The starting design is an antibody Fv modelled against a Phage-Barnase-EndoU-ColicinE5/D-RelE like nuclease 3 domain-containing protein from Bacteria candidate phyla, where it spans two helices and the neighbouring strands. All structures and binding effects described here come from prediction rather than measurement.

Target sequence: MVLTMDVQIDIKEVTIEFNEEKNLLLKETRKISFDEIIEAIDKNQILDDIEHRDKKRYLQQKILVVRVKNYVYAILYVRDKKRGVIFLKTIYPSRVLTKKYIK

Starting design: VH: EVQLVQSGAEVKKPGESLKISCKGSGYTSTGLAVGWVRQMPGKGLEWMGIIFPGVSIIRYSPSFQGQVTISADKSITTAYLQWSSLKASDTAMYYCAREGYPSPSERFSLWGQGTLVTVSS VL: DIVMTQTPLSSPVTLGQPASISCRSSQSLDPIIAILYFSWLQQRPGQPPRLLIYEASFRASGVPDRFSGSGAGTDFTLKISRVEAEDVGVYYCMQDLDFLWTFGGGTKVEIK

Predicted structure:
């Protein structure tokens, strides 16, 4: 199956996919995983959903702003409307966003 | 307290092999990522690649793919950079740096002291 | 391939005067994403690189407040409000998008 590197998880009305190799890298280097992000989404911890302006390089990419415990993360994602899927591409921990959303 | 300590300077001839090291100390053995950077004399910084020891994943810059081997020994928190056959153009300072320390956002605070490699005939 | 272009290449500065360094990324990104992985490094003569600024504007631990960073999207600036002798060296911008590291070409700051 072409999706051997990708994981699919259903949350309510949305299917979330991510690459497991990327997930392992994020856990190793940034102390955060897509699993933790998905858990936070399920607990209604999405703080913002931001449009990506440069469609030339990052077609239809968007940014979820998500709280995990007392820190804020930016999640780069793309939406496949035909499949009803959100594909999580990466996670950036952010001091800027933490200050903005958690004072 | 927390350090990256690189192996000492090397003077080599073209065609010889070499393996230099980058050892972490003063922190837990979580196997955090280690990147390698080349700086040729009088030139800027060039990313060579990165290793993720905890998951045994290696990524190379396209310019260095096939030119060097990056490896690690997680049990002694040490990363390695290796050449099978050195060229004069490999003469440079080589730095290691640790990604993901000390905080989730402040990722590039930890650098090794550098290893000078001189390759001359 | 992402290219990061720094200007000027060399910045001779009178001691006590300000310096300003620019970095432009060839990658056009959302201003928020671009900030998240943008850093400034300092390399003093004979020393390894040192982190100065992360997330475009936050000073790393131990960096004096005469250093400030700004910018978003493709254009970033590092400023030194009053250059001191210890600030001599080469300054690099850096991005680490998707664990791929990209450095600018460097800007040499020196006392004239």
């Amino acid at each position: 199956m072409v999706l051997t590197m990708d994981v699919q998880i259903d949350i309510k009305e949305v299917t979330i996919e991510f690459n497991e190799e990327k997930n392992l890298l994020l856990k190793e280097t940034r102390k955060i995983s897509f699993d933790e992000i998905i858990e936070a989404i399920d607990k209604n911890q999405i703080l913002d959903d931001i449009e990506h302006r440069d469609k030339k390089r990052y077609l239809q990419q968007k940014i979820l702003v998500v709280r995990v415990k007392n820190y804020v993360y930016a999640i780069l994602y793309v939406r496949d409307k035909k499949r009803g899927v959100i594909f999580l591409k990466t996670i950036y921990p952010s001091r800027v966003l933490t200050k903005k959303y958690i004072k | 307290e927390v350090q990256l300590v690189q192996s000492g300077a090397e003077v080599k001839k073209p065609g010889e092999s070499l393996k230099i090291s980058c050892k972490g100390s003063g922190y837990t053995s979580t196997g955090l990522a280690v990147g390698w950077v080349r700086q040729m004399p009088g030139k800027g910084l060039e990313w060579m690649g990165i290793i993720f020891p905890g998951v045994s994943i290696i990524r190379y810059s396209p310019s260095f793919q096939g030119q060097v081997t990056i490896s690690a020994d997680k049990s002694i928190t040490t990363a390695y950079l290796q050449w099978s056959s050195l060229k004069a153009s490999d003469t440079a300072m080589y730095y290691c740096a640790r990604e993901g320390y000390p905080s989730p956002s402040e990722r590039f605070s930890l650098w090794g002291q550098g290893t000078l490699v001189t390759v001359s005939s | 391939d992402i290219v990061m272009t720094q200007t000027p290449l060399s910045s001779p500065v009178t001691l006590g005067q300000p310096a300003s360094i620019s970095c432009r990324s060839s990658q056009s990104l959302d201003p928020i994403i671009a900030i998240l992985y943008f850093s400034w490094l300092q390399q003093r003569p004979g020393q390894p690189p040192r982190l100065l600024i992360y997330e475009a504007s936050f000073r790393a631990s131990g960096v004096p407040d005469r250093f400030s960073g700004s910018g978003a999207g493709t254009d970033f600036t590092l400023k030194i409000s009053r250059v001191e002798a210890e600030d001599v060296g080469v300054y690099y911008c850096m991005q680490d998008l998707d664990f791929l590291w990209t450095f600018g070409g460097g800007t040499k700051v020196e006392i004239k």

Residues are numbered sequentially along each chain. Heavy Phe52, Val55 and Ile57 join light Phe99 against the target helix running from Glu21 to Arg30, with salt bridges from heavy Arg59 to target Glu21 and from light Asp98 to target Lys22. CDR-L1 lies across target His52, Ile63 and Tyr92, while CDR-H3 and CDR-L2 meet the target stretch from Pro93 to Lys99.

## Step 1: heavy F52P and light E55R

The predicted interface for heavy F52P with light E55R is far worse than that of the parent sequence, here the starting design. In the parent, heavy Phe52 rests on target Leu25, Glu28 and Thr29, and light Glu55 hydrogen-bonds to target Ser94 and the backbone of Arg95 and Val96. The variant cannot be placed reliably. Losing the aromatic ring or bringing a positive charge near target Arg95 could each be responsible, and neither change is kept.

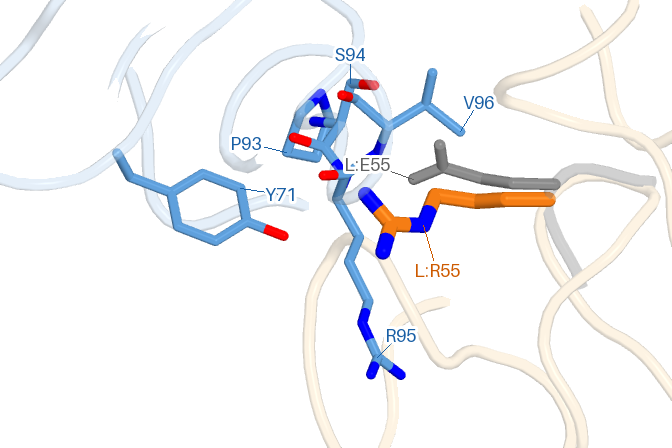
Light E55R, laid onto the parent's pose near target Ser94, Arg95 and Val96, with the old side chain gray, the new one orange and target residues blue. Each close-up shows one of several predicted models, with close polar atoms joined by dashes; the description keeps to bonds found in a majority of the models.

## Step 2: heavy G100Y

Compared with the parent sequence, heavy G100Y produces much looser predicted binding and is discarded. Gly100 in CDR-H3 only grazes target Thr29. No dependable pose emerges with tyrosine, which suggests that the ring lacks room or that the loop needs the flexibility of glycine.

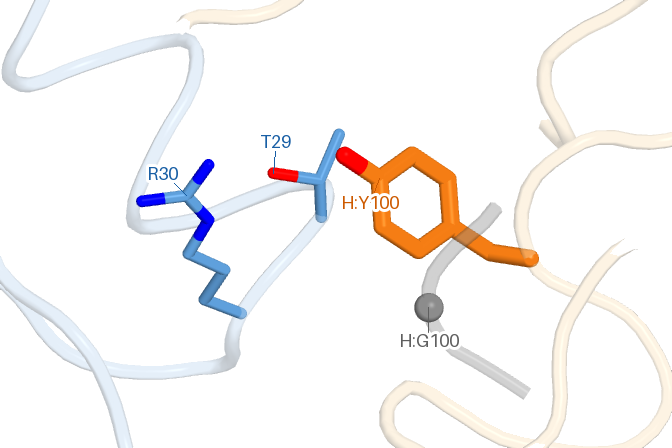
Heavy G100Y beside target Thr29 and Arg30.

## Step 3: heavy G54I and E99R

With heavy G54I and E99R in place, the target is predicted to be engaged far less well, so the parent sequence stands. Heavy Gly54 makes a backbone hydrogen bond to target Glu28, whereas heavy Glu99 has no consistent partner. The variant's position is uncertain. A branched side chain may distort CDR-H2, or arginine may disturb CDR-H3.

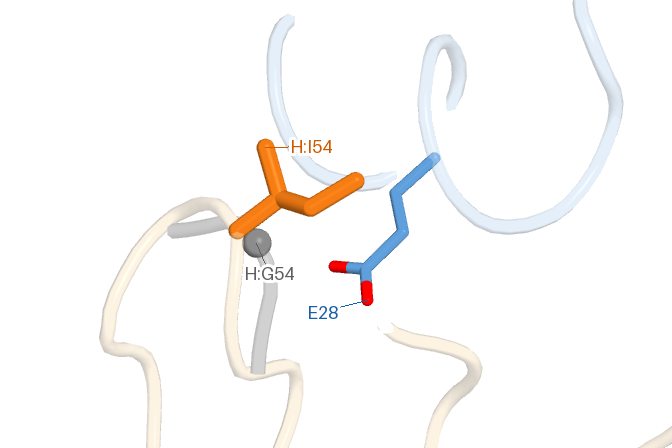
Heavy G54I beside target Glu28.

## Step 4: heavy P104A

Taken on its own, heavy P104A appears to disfavor binding in the model and is dropped. Pro104 in CDR-H3 sits against target Pro93, and the alanine variant has no well-defined pose. Because proline restricts its backbone, it may shape the loop as well as supply a nonpolar contact.

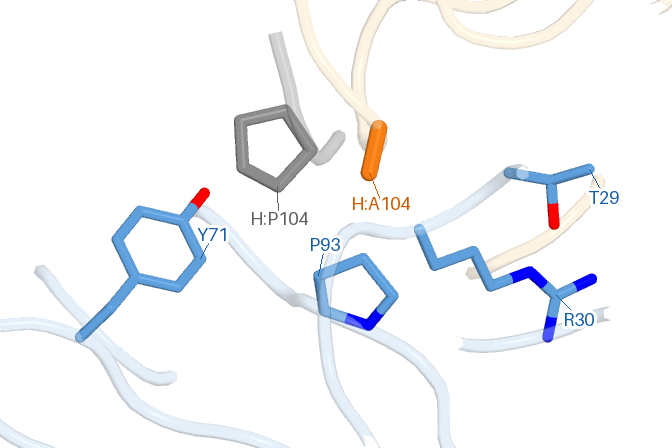
Heavy P104A among target Thr29, Arg30, Tyr71 and Pro93.

## Step 5: heavy S105T and light L36A

According to the model, heavy S105T with light L36A likely diminishes binding, and the pair is set aside. Heavy Ser105 hydrogen-bonds to target Tyr71 and the backbone of Pro93 and Arg95, while light Leu36 lies against target Tyr92 and Ser94. Neither replacement holds a steady contact, and the pose shifts. CDR-L1 gains packing on target Ala74, Tyr92 and Ser94, but contacts with target His52, Tyr58 and Pro93 are lost. Either change could drive the rearrangement.

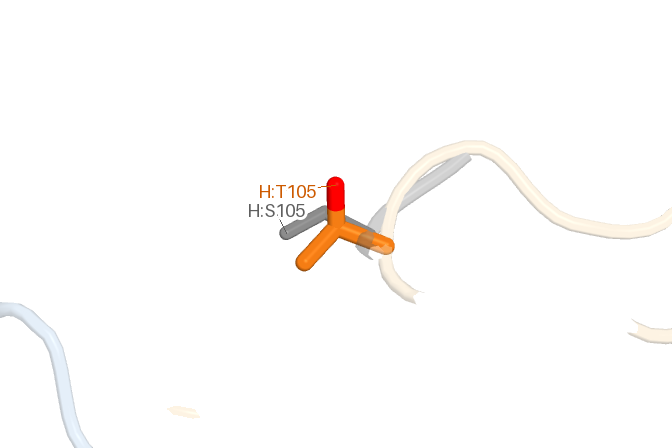
Heavy S105T, with the parent laid onto the variant's pose and no target residue near enough to draw.

## Step 6: heavy E99P and light I33L

The computed interface for heavy E99P with light I33L is much poorer than that of the parent sequence, which is retained. Light Ile33 nestles against target Ile63 and Leu76, and heavy Glu99 has no stable contact. Without a trustworthy pose the cause stays open: proline may bend the base of CDR-H3, or the differently branched leucine may fit the hydrophobic patch poorly.

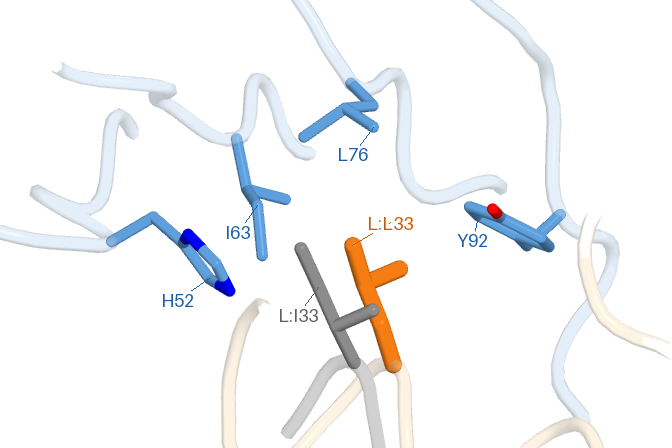
Light I33L near target His52, Ile63, Leu76 and Tyr92.

## Step 7: light E55L

Light E55L produces far looser predicted binding than the parent sequence and is rejected. Leucine cannot reproduce the glutamate's hydrogen bonds to target Ser94 and the backbone of Arg95 and Val96, and the variant finds no convincing placement. A carboxylate suits the exposed backbone NH groups at the start of a helix, which probably explains the cost of this single change.

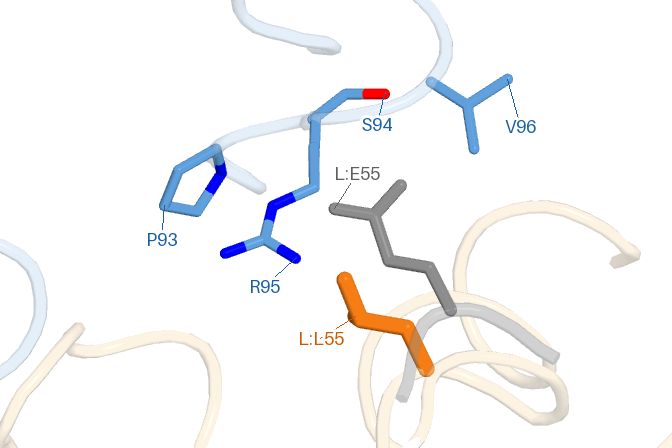
Light E55L beside target Pro93, Ser94, Arg95 and Val96.

## Step 8: heavy I57N and light F99Q

With heavy I57N and light F99Q in place, modelled engagement is far worse than for the parent sequence, and both are abandoned. Heavy Ile57 touches target Glu21 and Leu25, while light Phe99 covers target Lys22, Leu25, Leu26, Thr29 and Arg30. The new pose is unresolved. Polar amides probably cover this leucine-rich helix face poorly, although their separate effects are unknown.

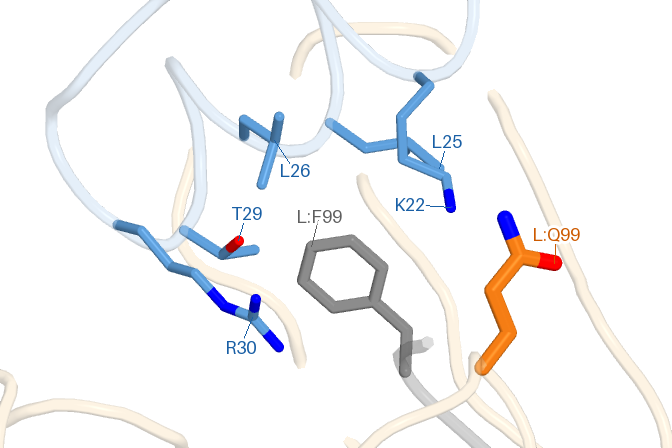
Light F99Q, laid onto the parent's pose against target Lys22, Leu25, Leu26, Thr29 and Arg30.

## Step 9: light Y37I

By itself, light Y37I is predicted to favor binding, and it becomes part of the parent sequence. Both side chains at this CDR-L1 position pack against target Tyr92. Elsewhere, light Asp96 gains a salt bridge to target Arg30, and light Leu29 leaves target Tyr58. The smaller isoleucine may let the surrounding loops settle more favorably while preserving the nonpolar contact.

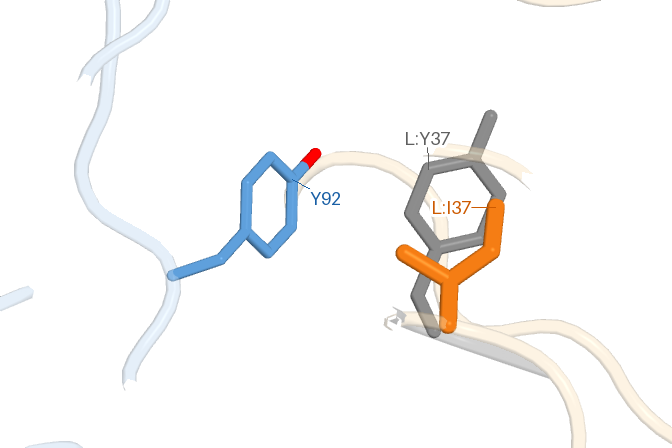
Light Y37I beside target Tyr92.

## Step 10: heavy E99Q

From what the model says, heavy E99Q likely has little effect on binding, and it is not adopted. In the new parent sequence, heavy Glu99 forms a salt bridge with target Arg30. Glutamine makes no lasting contact, and the bridge from light Asp96 disappears too. Charge pairing with target Arg30 therefore seems to contribute little, which cautions against crediting it for the gain in step 9.

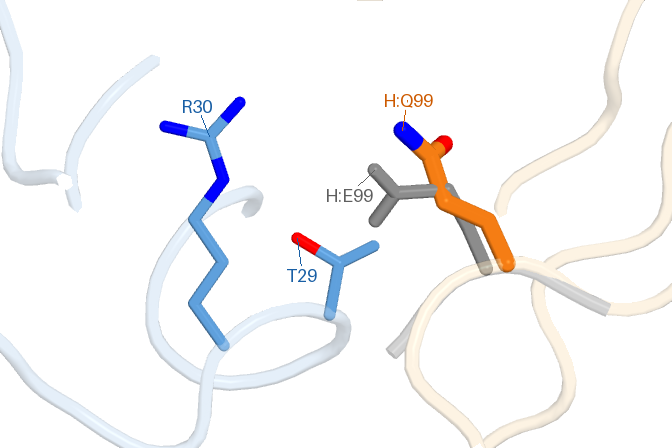
Heavy E99Q near target Thr29 and Arg30.

## Step 11: heavy R107Y and light P31E

The predicted interface for heavy R107Y with light P31E is about equal to that of the parent sequence, which stays unchanged. Heavy Arg107 sits near the like charge of target Arg30, and light Pro31 touches target His52. Neither replacement has a steady partner. Heavy Tyr101 gains packing on target Arg30 and Pro93, but heavy Pro104, heavy Ser105 and light Asp96 lose their links to target Pro93, Tyr71 and Arg30, respectively. These losses may offset any relief of repulsion.

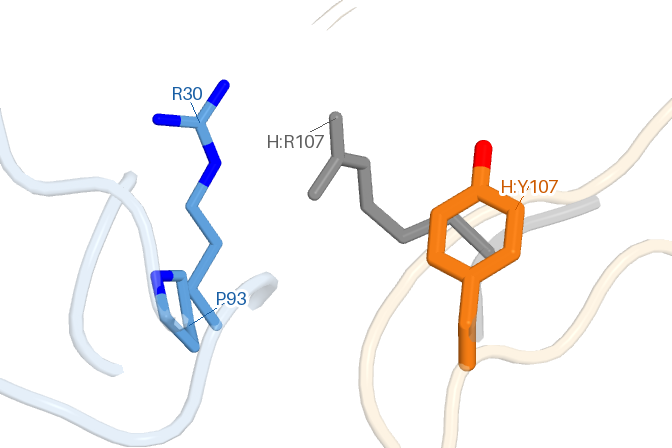
Heavy R107Y near target Arg30 and Pro93.

## Step 12: heavy S105L and light E55T

Relative to the parent sequence, heavy S105L with light E55T gives much weaker computed binding and is discarded. Both original residues hydrogen-bond to the target backbone around Arg95, and the variant cannot be positioned with confidence. Leucine has no hydroxyl, and threonine is shorter than glutamate and uncharged, so this polar network plausibly breaks down.

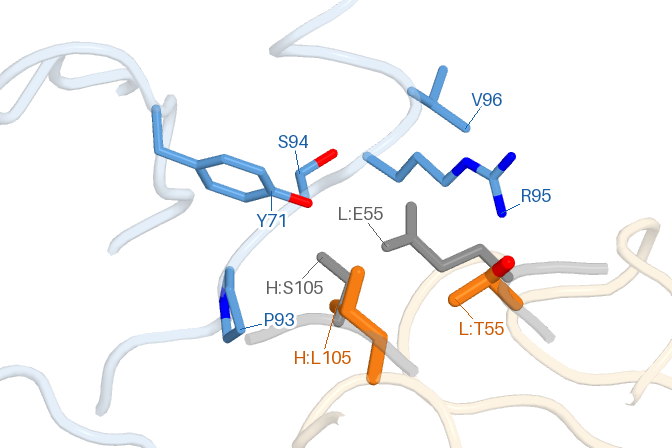
Heavy S105L and light E55T around target Tyr71 and Pro93 to Val96.

## Step 13: heavy F52Y

With heavy F52Y in place, the target is expected to be engaged less well than by the parent sequence, so phenylalanine stays. Both rings lie on target Leu25 and Thr29, and the contacts do not explain the difference. One possibility is that the added hydroxyl is costly to bury.

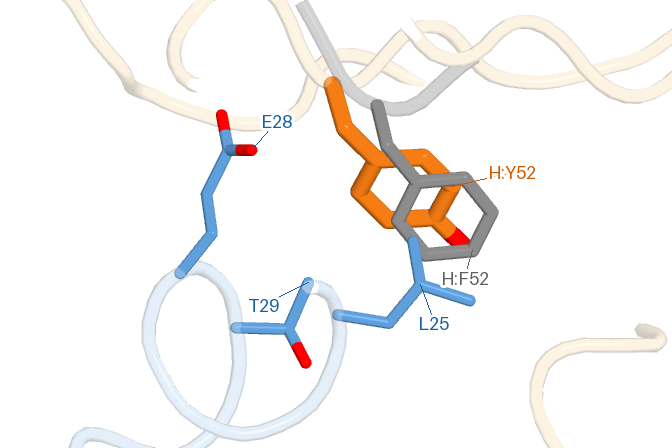
Heavy F52Y against target Leu25, Glu28 and Thr29.

## Step 14: heavy V55Q and light I33V

Taken together, heavy V55Q and light I33V appear to disfavor binding strongly in the model, and neither is carried forward. Heavy Gln55 still reaches target Leu24, but offers it a more polar partner than valine. Light Ile33 spans target Ile63 and Tyr92, whereas the shorter valine keeps only Tyr92. Poorer hydrophobic packing at either site could account for the loss.

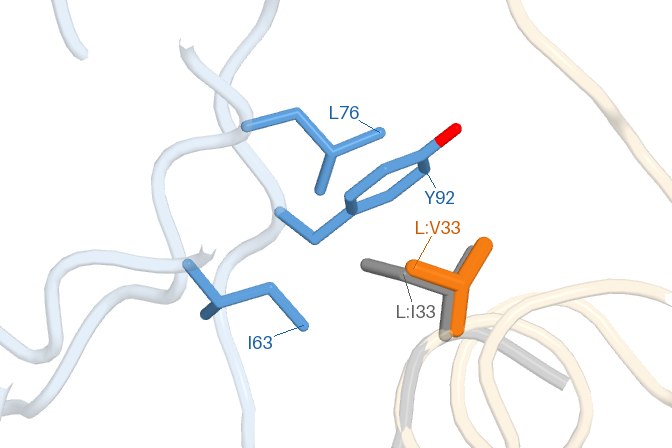
Light I33V near target Ile63, Leu76 and Tyr92.

## Step 15: heavy S105E and light D30P

The model suggests that heavy S105E with light D30P leaves binding about the same, so the parent sequence is kept. Heavy Glu105 hydrogen-bonds to and packs against target Tyr71, but lacks serine's bonds to the target backbone. Light Pro30 touches target His52 and Ile63, as aspartate does. Light Ile32 moves from target Ile50 to Leu97, and light Asp96 loses its salt bridge. The two changes may each be neutral, or they may cancel.

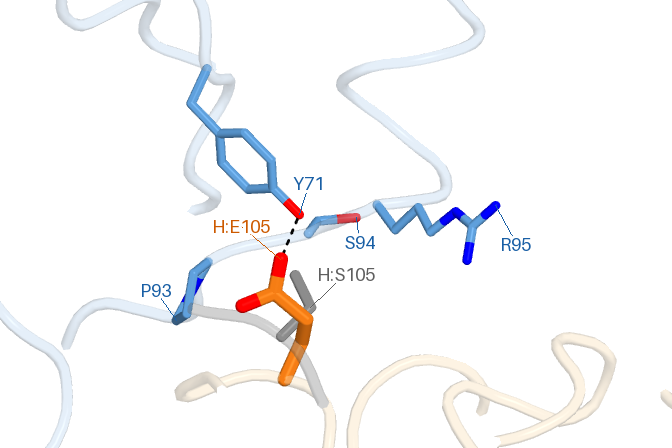
Heavy S105E near target Tyr71, Pro93, Ser94 and Arg95.

## Step 16: light D30P and L97P

The predicted interface for light D30P with light L97P is better than that of the parent sequence, and both changes are kept. Light Pro30 preserves the contacts with target His52 and Ile63, while light position 97 in CDR-L3 only brushes target Tyr92 before and after. Light Ile32 loses target Ile50, and light Asp96 loses its bridge to target Arg30, so the contacts offer no clear explanation. The prolines may steady their loops in suitable shapes, but neither is tested alone.

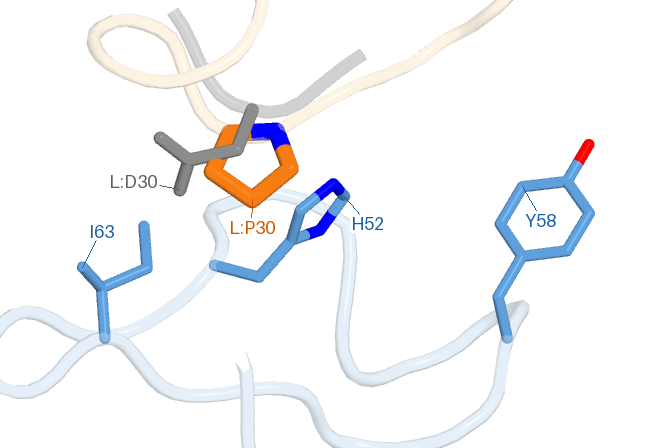
Light D30P near target His52, Tyr58 and Ile63.

## The resulting design

The best design overall carries light D30P, Y37I and L97P, with the heavy chain unchanged. It is predicted to bind far better than the starting design, with moderate confidence in the modelled interface.

Final design: VH: EVQLVQSGAEVKKPGESLKISCKGSGYTSTGLAVGWVRQMPGKGLEWMGIIFPGVSIIRYSPSFQGQVTISADKSITTAYLQWSSLKASDTAMYYCAREGYPSPSERFSLWGQGTLVTVSS VL: DIVMTQTPLSSPVTLGQPASISCRSSQSLPPIIAILIFSWLQQRPGQPPRLLIYEASFRASGVPDRFSGSGAGTDFTLKISRVEAEDVGVYYCMQDPDFLWTFGGGTKVEIK

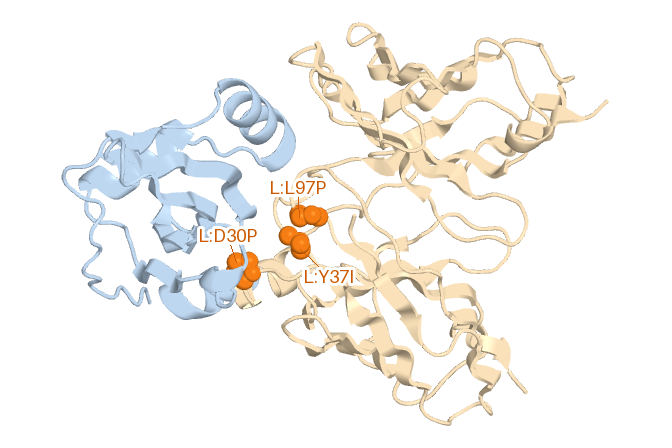
The whole final complex, with the target pale blue, the binder pale orange and the side chains that differ from the start as orange spheres.

## What the target wants from a binder

The predictions favor nonpolar cover for the target helix around Leu24, Leu25 and Thr29, supplied by heavy Phe52, Val55 and Ile57 and light Phe99. Heavy Arg59 and light Asp98 add complementary charges at its edge. Around target Ser94 to Val96 the preference is for hydrogen bonding, most clearly from the carboxylate of light Glu55, with heavy Ser105 and the aromatic light Tyr54 and Phe58 alongside.

Over target Ile63 and Tyr92, the favored design uses aliphatic side chains, including isoleucine at light 33 and 37, together with the proline pair at light 30 and 97. In CDR-H3, the predictions support keeping heavy Gly100 and Pro104, while salt bridges to target Arg30 appear dispensable.

The clearest things to avoid are removing the carboxylate at light 55, adding a bulky ring at heavy 100 and adding a hydroxyl to heavy Phe52. Polar replacements in the hydrophobic patch over the target helix and a branched residue at heavy Gly54 also look unfavorable, although that evidence comes only from paired changes.